# Nanobody design against the MRH domain of endoplasmic reticulum lectin 1

The target is an MRH domain of human endoplasmic reticulum lectin 1, a protein involved in glycoprotein quality control.

Target sequence: SYCFRGGVGWWKYEFCYGKHVHQYHEDKDSGKTSVVVGTWNQEEHIEWAKKNTARAYHLQDDGTQTVRMVSHFYGNGDICDITDKPRQVTVKLKCKESDSPHAVTVYMLEPHSCQYILGVESPVICKI

Starting nanobody (VHH) sequence: EVQLLESGGGEVQPGGSLRLSCAASGFTFSDAIFSWYRQAPGKQREWVSVINYEGTTDYAESVKGRFTISRDNAKNTLYLQMSSLRAEDTAVYYCAKQEDTPRGGPYYWGQGTLVTVKP

Predicted structure:
Amino acid sequence: SYCFRGGVGWWKYEFCYGKHVHQYHEDKDSGKTSVVVGTWNQEEHIEWAKKNTARAYHLQDDGTQTVRMVSHFYGNGDICDITDKPRQVTVKLKCKESDSPHAVTVYMLEPHSCQYILGVESPVICKI
Amino acid sequence: EVQLLESGGGEVQPGGSLRLSCAASGFTFSDAIFSWYRQAPGKQREWVSVINYEGTTDYAESVKGRFTISRDNAKNTLYLQMSSLRAEDTAVYYCAKQEDTPRGGPYYWGQGTLVTVKP
Repeated sequence: SYCFRGGVGWWKYEFCYGKHVHQYHEDKDSGKTSVVVGTWNQEEHIEWAKKNTARAYHLQDDGTQTVRMVSHFYGNGDICDITDKPRQVTVKLKCKESDSPHAVTVYMLEPHSCQYILGVESPVICKI
Repeated sequence: EVQLLESGGGEVQPGGSLRLSCAASGFTFSDAIFSWYRQAPGKQREWVSVINYEGTTDYAESVKGRFTISRDNAKNTLYLQMSSLRAEDTAVYYCAKQEDTPRGGPYYWGQGTLVTVKP
């Protein structure tokens, strides 16, 4: 199982492929705050992908690979008190060859309240 | 106080180009994550592009390959270079600074700049 960790702000992020996306903050005085941003459910992802084909399966041939970027949907996160709906995240997995095989770039965006985009770029993604 | 001021909007023909600017103040620019959003008449505000403090960018599929986000930390200015403009790009464009709080959003927003792509 592959997990990727990142973040440089108040929230840190953990993405475990095929399992979950969490965000968390550790405070010396008040301990750890953890929020489930999304949970993997294959059937839910497939239903999402049918409605979002251009976003789910962005296949590109740049002369080296047949799959450049794939988006996976992770729903059923913790309920958002702004929207009254579960948090959800679209995980963009980008295969990026590098001289450093452990290189990882992770970023998280929240374009709409409690609807997230998590980007993960790594040579490791090329092997999945 | 966080302030964001967009400029550079205007009228342009299909296939044309525009460069939007967002002047920022009231915070450490180099530490911030910025996005562009747009809102067409009668529609909800939609995300267009993001750039983080390391220079990593991402784009909505509808603008990928046509729009380029960039930042100039020395001038505290965010840019959106738009090319190959289409009628559906007509909207008020907003720059936004991501709030780094326990909840995440809300973003700080500018007042917007209108881009009109004439038929």

Both chains are numbered sequentially, without an antibody numbering scheme. The target site combines a face of strands, bearing Lys92, Lys94, Thr105, Tyr107, Met108, Leu109 and Glu121, with loops at Val8 to Trp11 and Glu110 to His112. All structures and binding outcomes here are computed rather than measured.

Each round makes substitutions in the parent sequence, meaning the best design so far. The starting nanobody has no reliably predicted position on the target.

## CDR2 and CDR3

Round 1 makes P102W/G104H in CDR3, where the old residues have no assignable contacts. The variant comes out behind in the prediction. Its placement is also uncertain, so contacts cannot explain the result.

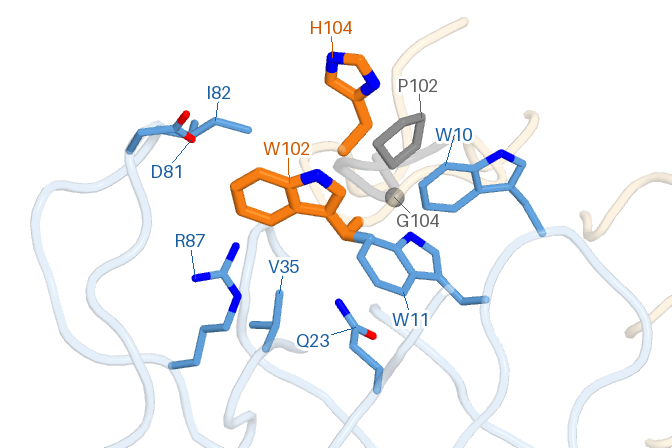
P102W/G104H with target Trp10, Trp11 and Gln23, showing old side chains in gray, new ones in orange and target residues in blue. Dashes in these pictures mark polar contacts in a single prediction; the text counts only contacts that most of the models share.

Round 2 makes N52T/D100N, in CDR2 and CDR3 respectively, again with no earlier contacts to compare. It comes out far ahead and becomes the parent sequence. The nanobody now docks confidently: its Thr52 rests on target Tyr107, and its Asn100 lies along the target's Val8 to Trp11 loop, hydrogen bonding to the backbone. An amide can donate hydrogen bonds where aspartate cannot, which may explain the gain, though Thr52 could share the credit.

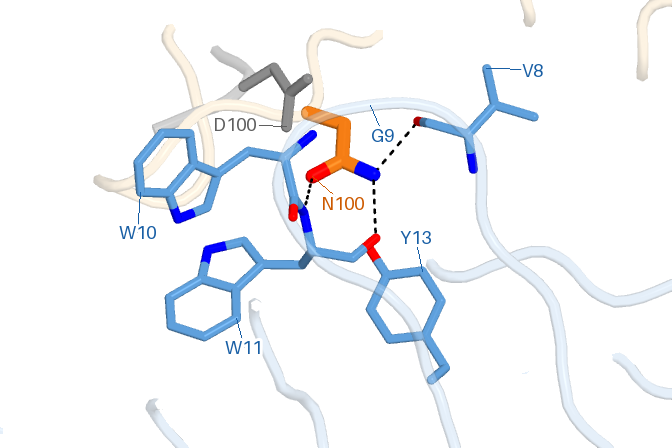
D100N with target Val8, Gly9, Trp10 and Trp11.

Round 3 tries T56Q/N100I. Binder Thr56 only grazes target Lys94, Thr105, Tyr107 and Glu121, while Asn100 holds the loop. The prediction puts the pair behind. Gln56 hydrogen bonds to target Thr105 and Glu121, but Ile100 trades the loop's hydrogen bonds for packing against target Trp11, Met108 and Leu109, probably a poor exchange.

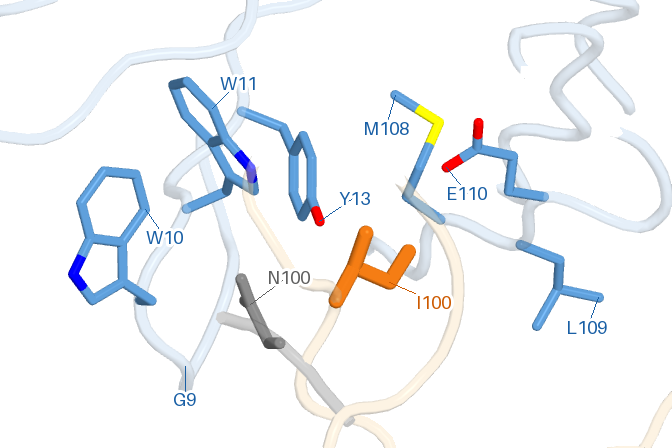
N100I with target Trp10, Trp11, Met108 and Leu109.

In round 4, T56W/T101I replaces the same lightly engaged Thr56, along with Thr101, whose backbone bonds to target Trp11. This comes out behind. Ile101 keeps that bond and Trp56 lies against target Lys96, Thr105 and Glu121. However, binder Glu54 and Thr57 lose hydrogen bonds to the strands, suggesting that the large ring displaces CDR2.

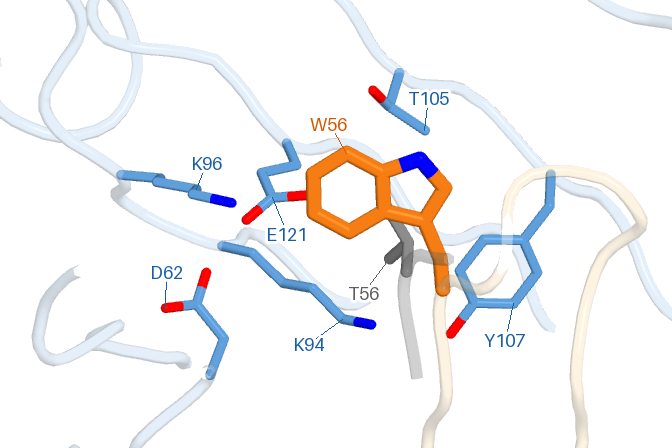
T56W with target Lys94, Lys96, Thr105 and Glu121.

## CDR3 and the target's Glu110 region

Round 5 introduces Q98I/Y107D. Binder Gln98 touches target Leu109, and the binder's Tyr107 leans on target Glu110 and hydrogen bonds to its backbone. The design falls behind in the prediction. Ile98 still meets Leu109, but Asp107 has no lasting contact, plausibly because it is short and shares the charge of Glu110.

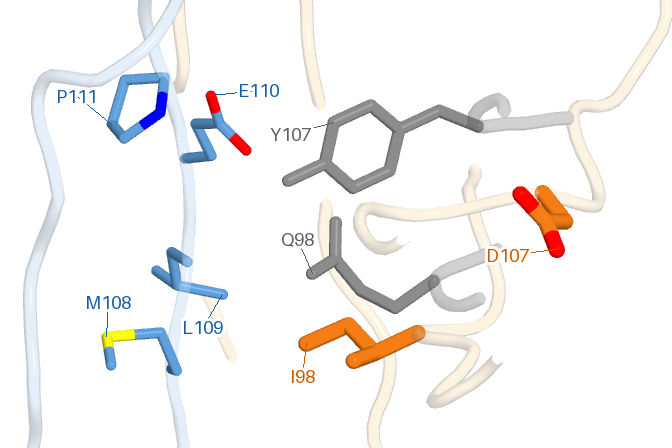
Q98I/Y107D with target Met108, Leu109, Glu110 and Pro111.

Round 6, N100I/Y107H, changes the binder side chains that bond to the backbone of each target loop. It comes out far behind. His107 preserves the bond to target Glu110 without the packing, Ile100 merely touches target Trp11, and binder Pro102 loses its backbone bond to Trp11. Loosening both attachments at once may account for the size of the drop.

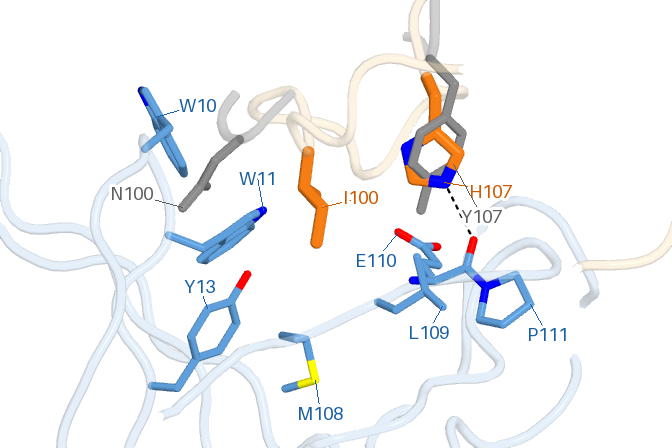
N100I/Y107H with target Trp10, Trp11, Leu109 and Glu110.

## The strand face and the tryptophan loop

Round 7 makes D58H/P102I. Binder Asp58 forms a salt bridge with target Lys92 and a hydrogen bond with target Tyr107, while Pro102 sits on target Trp10 and bonds through its backbone to Trp11. The variant lands far behind and can no longer be placed with confidence. Losing the charge pair, the proline's rigidity or both could be responsible.

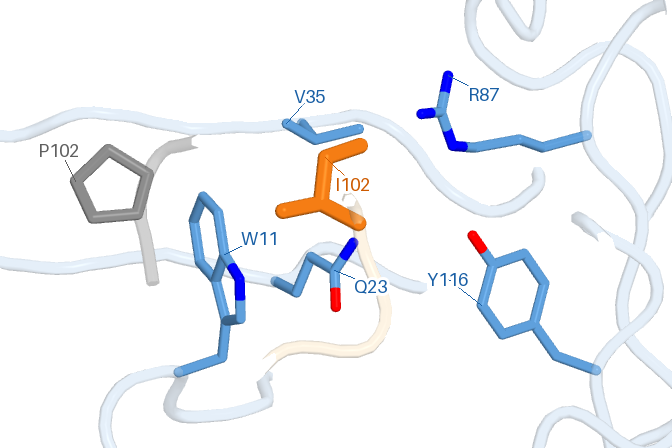
P102I with target Trp11, Gln23 and Tyr116, the old binder overlaid on the new pose.

Round 8 tests I33L/T56S. Ile33 in CDR1 has no consistent partner, and Thr56 skims the strands. The pair comes out ahead in the prediction, and both substitutions join the parent sequence. Leu33 reaches target Tyr107, Ser56 hydrogen bonds to target Lys96 and Glu121, and the backbone of binder Arg45 bonds to target His112. Removing a branch near the backbone may let either side chain fit more easily.

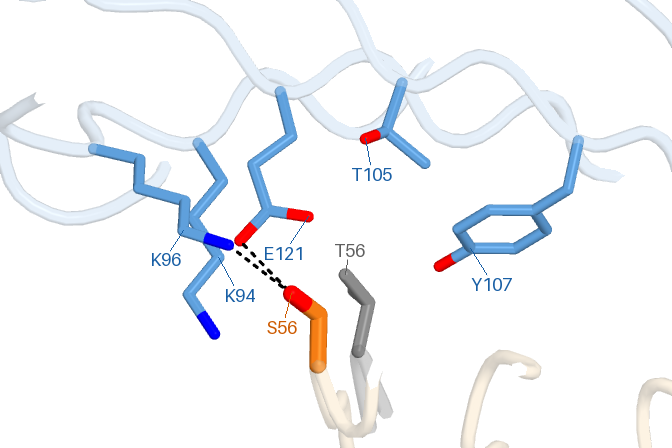
T56S with target Lys96, Thr105 and Glu121.

With N100D/T101I, round 9 alters adjacent residues that both hydrogen bond to the tryptophan loop. The prediction places it far behind. Ile101 retains its backbone bond, and Asp100 bonds to the backbone of target Trp10 and Trp11 but loses Val8. Since aspartate has nearly the shape of asparagine, the missing donor or added charge is a likely cause, although T101I may contribute.

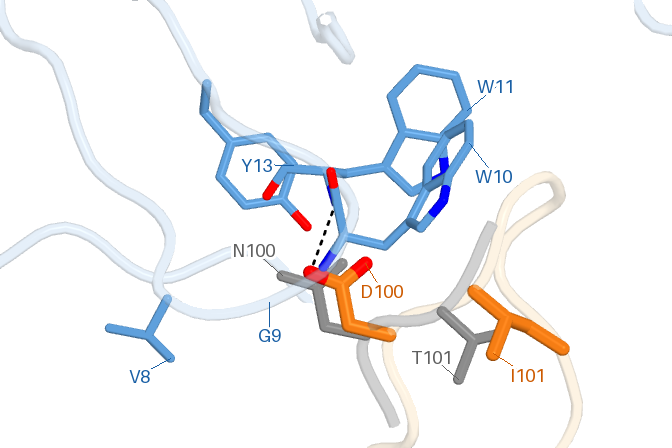
N100D/T101I with target Val8, Gly9, Trp10 and Trp11.

Round 10 makes T57D/P102T, where the backbone of binder Thr57 bonds to target Lys94 and Pro102 meets the tryptophans. It comes out behind. Thr102 reproduces the proline's contacts, whereas Asp57 hardly reaches Lys94, and binder Leu33 and Thr52 lose touch with target Tyr107. This suggests a disturbance on the strand face.

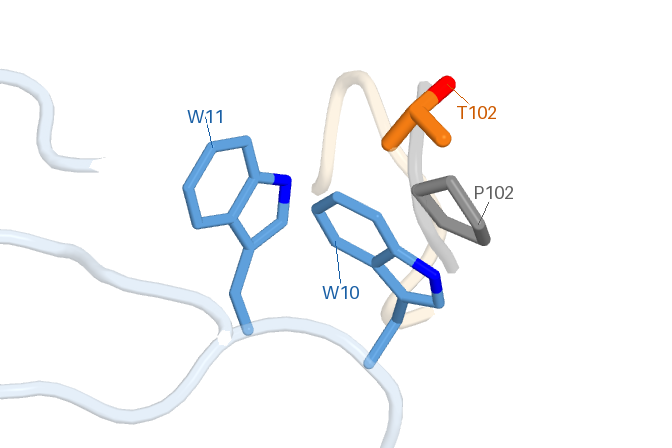
P102T with target Trp10 and Trp11.

In round 11, Y53M/N100F replaces Tyr53, which rests on target Val8, and the loop-binding Asn100. The result is far behind in the prediction. Met53 still meets Val8, but Phe100 leaves the loop for target Tyr13, Met108 and Leu109, and binder Tyr37 and Trp47 each give up some packing. Hydrophobic contact again seems unable to replace the amide's hydrogen bonds.

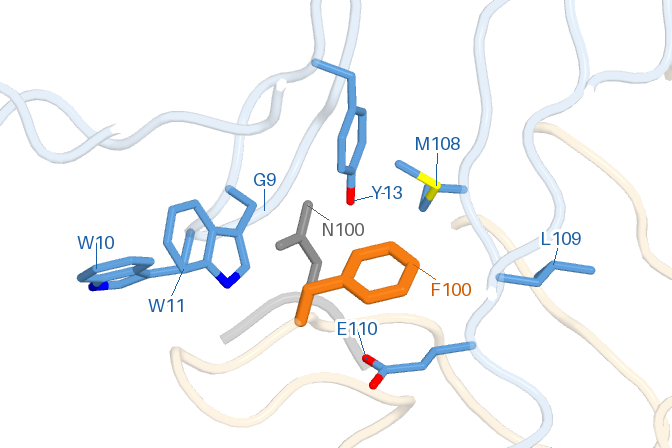
N100F with target Trp11, Tyr13, Met108 and Leu109.

## Around target Met108 and Leu109

Round 12 brings G105L/P106R to CDR3 positions with no persistent target contact. It comes out far ahead and is carried forward as the parent sequence. Leu105 packs against target Met108 and Leu109, and binder Gln98 now hydrogen bonds to the Met108 backbone, though the Arg45 bond to target His112 is lost. Covering this hydrophobic patch is the likeliest benefit. Arg106 finds no regular partner, but removing the proline may help reshape CDR3.

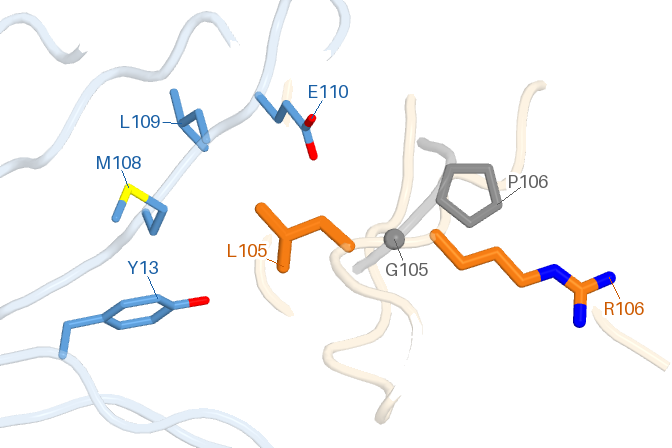
G105L/P106R with target Tyr13, Met108, Leu109 and Glu110.

Round 13 tries D31E/Q98I. Asp31 in CDR1 makes no stable contact, and Gln98 has its bond to target Met108. The prediction is about level, so the parent sequence stays. Glu31 remains unengaged, while Ile98 packs against target Leu109, perhaps offsetting the lost bond. This tolerance hints that Y107D was the costlier change in round 5.

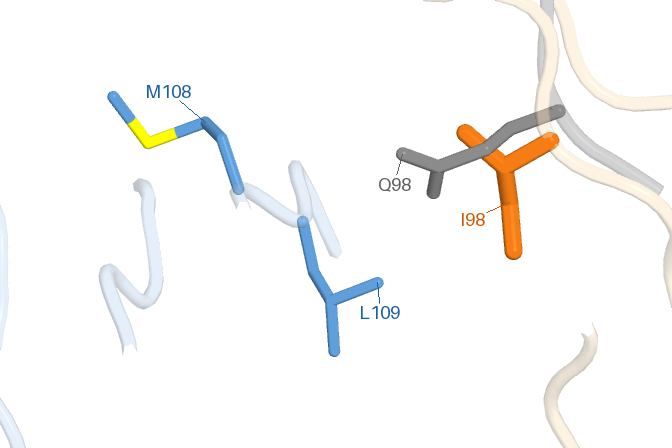
Q98I with target Met108 and Leu109.

## CDR2 along the strands

Round 14 makes E54S/R103V, at binder residues that just brush target Thr105 and Trp11, respectively. It comes out neither ahead nor behind and is not kept. Ser54 stays marginal and Val103 has no sustained contact, consistent with both lying at the rim of the interface.

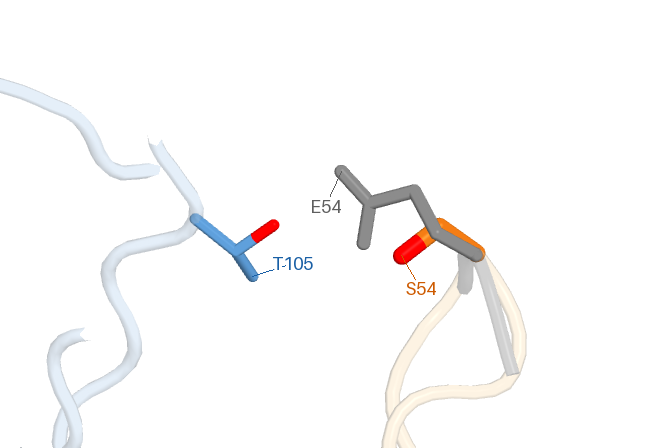
E54S with target Thr105.

In round 15, T57W/D58F replaces Thr57, with its backbone bond to target Lys94, and Asp58, with its links to target Lys92 and Tyr107. The variant probably comes out behind, and the parent sequence stands. Trp57 keeps the backbone bond and adds contacts with target Leu59, Asp61 and Val67. Phe58 spreads across the strands, including target Met69, Lys92 and Tyr107, but the wider packing may not repay the lost salt bridge and hydrogen bond.

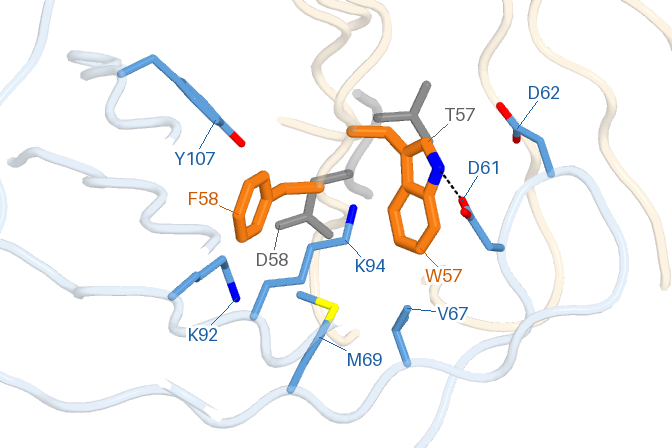
T57W/D58F with target Asp61, Met69, Lys92, Lys94 and Tyr107.

Round 16 tests D58Y/Y107N, changing the binder's partners for target Lys92 and Glu110. The prediction leaves it far behind. Tyr58 packs much as phenylalanine does, with no salt bridge, and Asn107 fails to hold Glu110. Giving up polar contacts in separate regions probably compounds the cost.

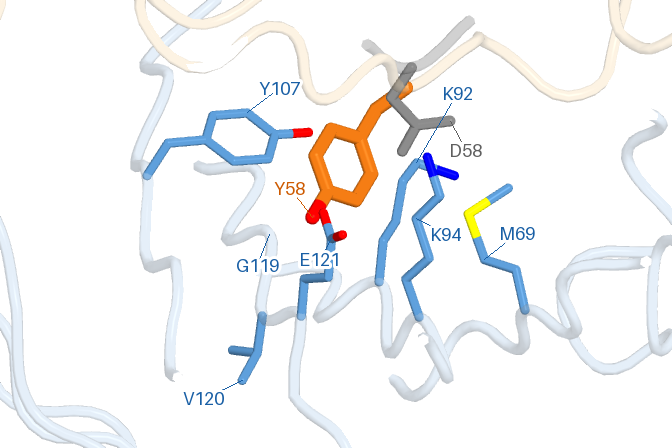
D58Y with target Met69, Lys92, Lys94 and Tyr107.

## The whole interface

The best design is that of round 12, carrying I33L/N52T/T56S/D100N/G105L/P106R. It comes out far ahead of the start, with a confidently predicted interface.

Final sequence: EVQLLESGGGEVQPGGSLRLSCAASGFTFSDALFSWYRQAPGKQREWVSVITYEGSTDYAESVKGRFTISRDNAKNTLYLQMSSLRAEDTAVYYCAKQENTPRGLRYYWGQGTLVTVKP

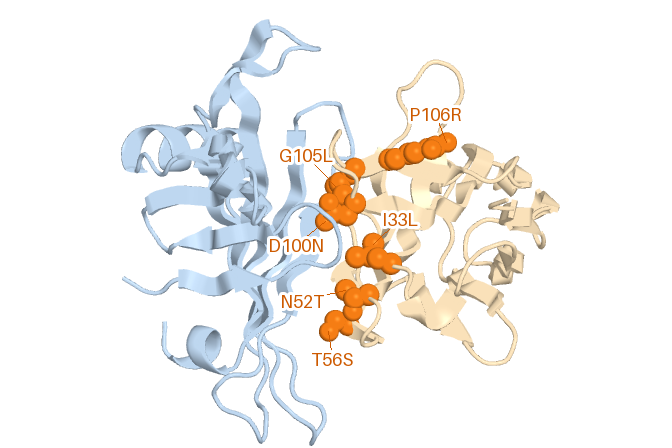
The final complex, with the target in pale blue, the binder in pale orange and side chains that differ from the start as orange spheres.

Because substitutions come in pairs, preferences at single positions are inferences. In CDR3, the predictions favor Asn100 against the backbone of the target's tryptophan loop, supported by backbone bonds from Thr101 and Pro102. They also favor a hydrophobic Leu105 over target Met108 and Leu109, and a tyrosine at binder position 107 that both packs and bonds at target Glu110.

On the strand face, they favor an acidic Asp58 opposite target Lys92, a small polar Ser56 near target Glu121, and an intact backbone bond from Thr57 to target Lys94. Binder Leu33, Val50 and Thr52 provide modest-sized side chains around target Tyr107, while framework Tyr37 and Trp47 cover target Pro111. Binder positions 31, 54, 98 and 103 appear to tolerate the changes tried.

The predictions argue against hydrophobic or acidic residues at binder position 100, rings at 58, bulky side chains at 56 and smaller replacements at 107. Extra packing appears most useful where it leaves these polar contacts in place.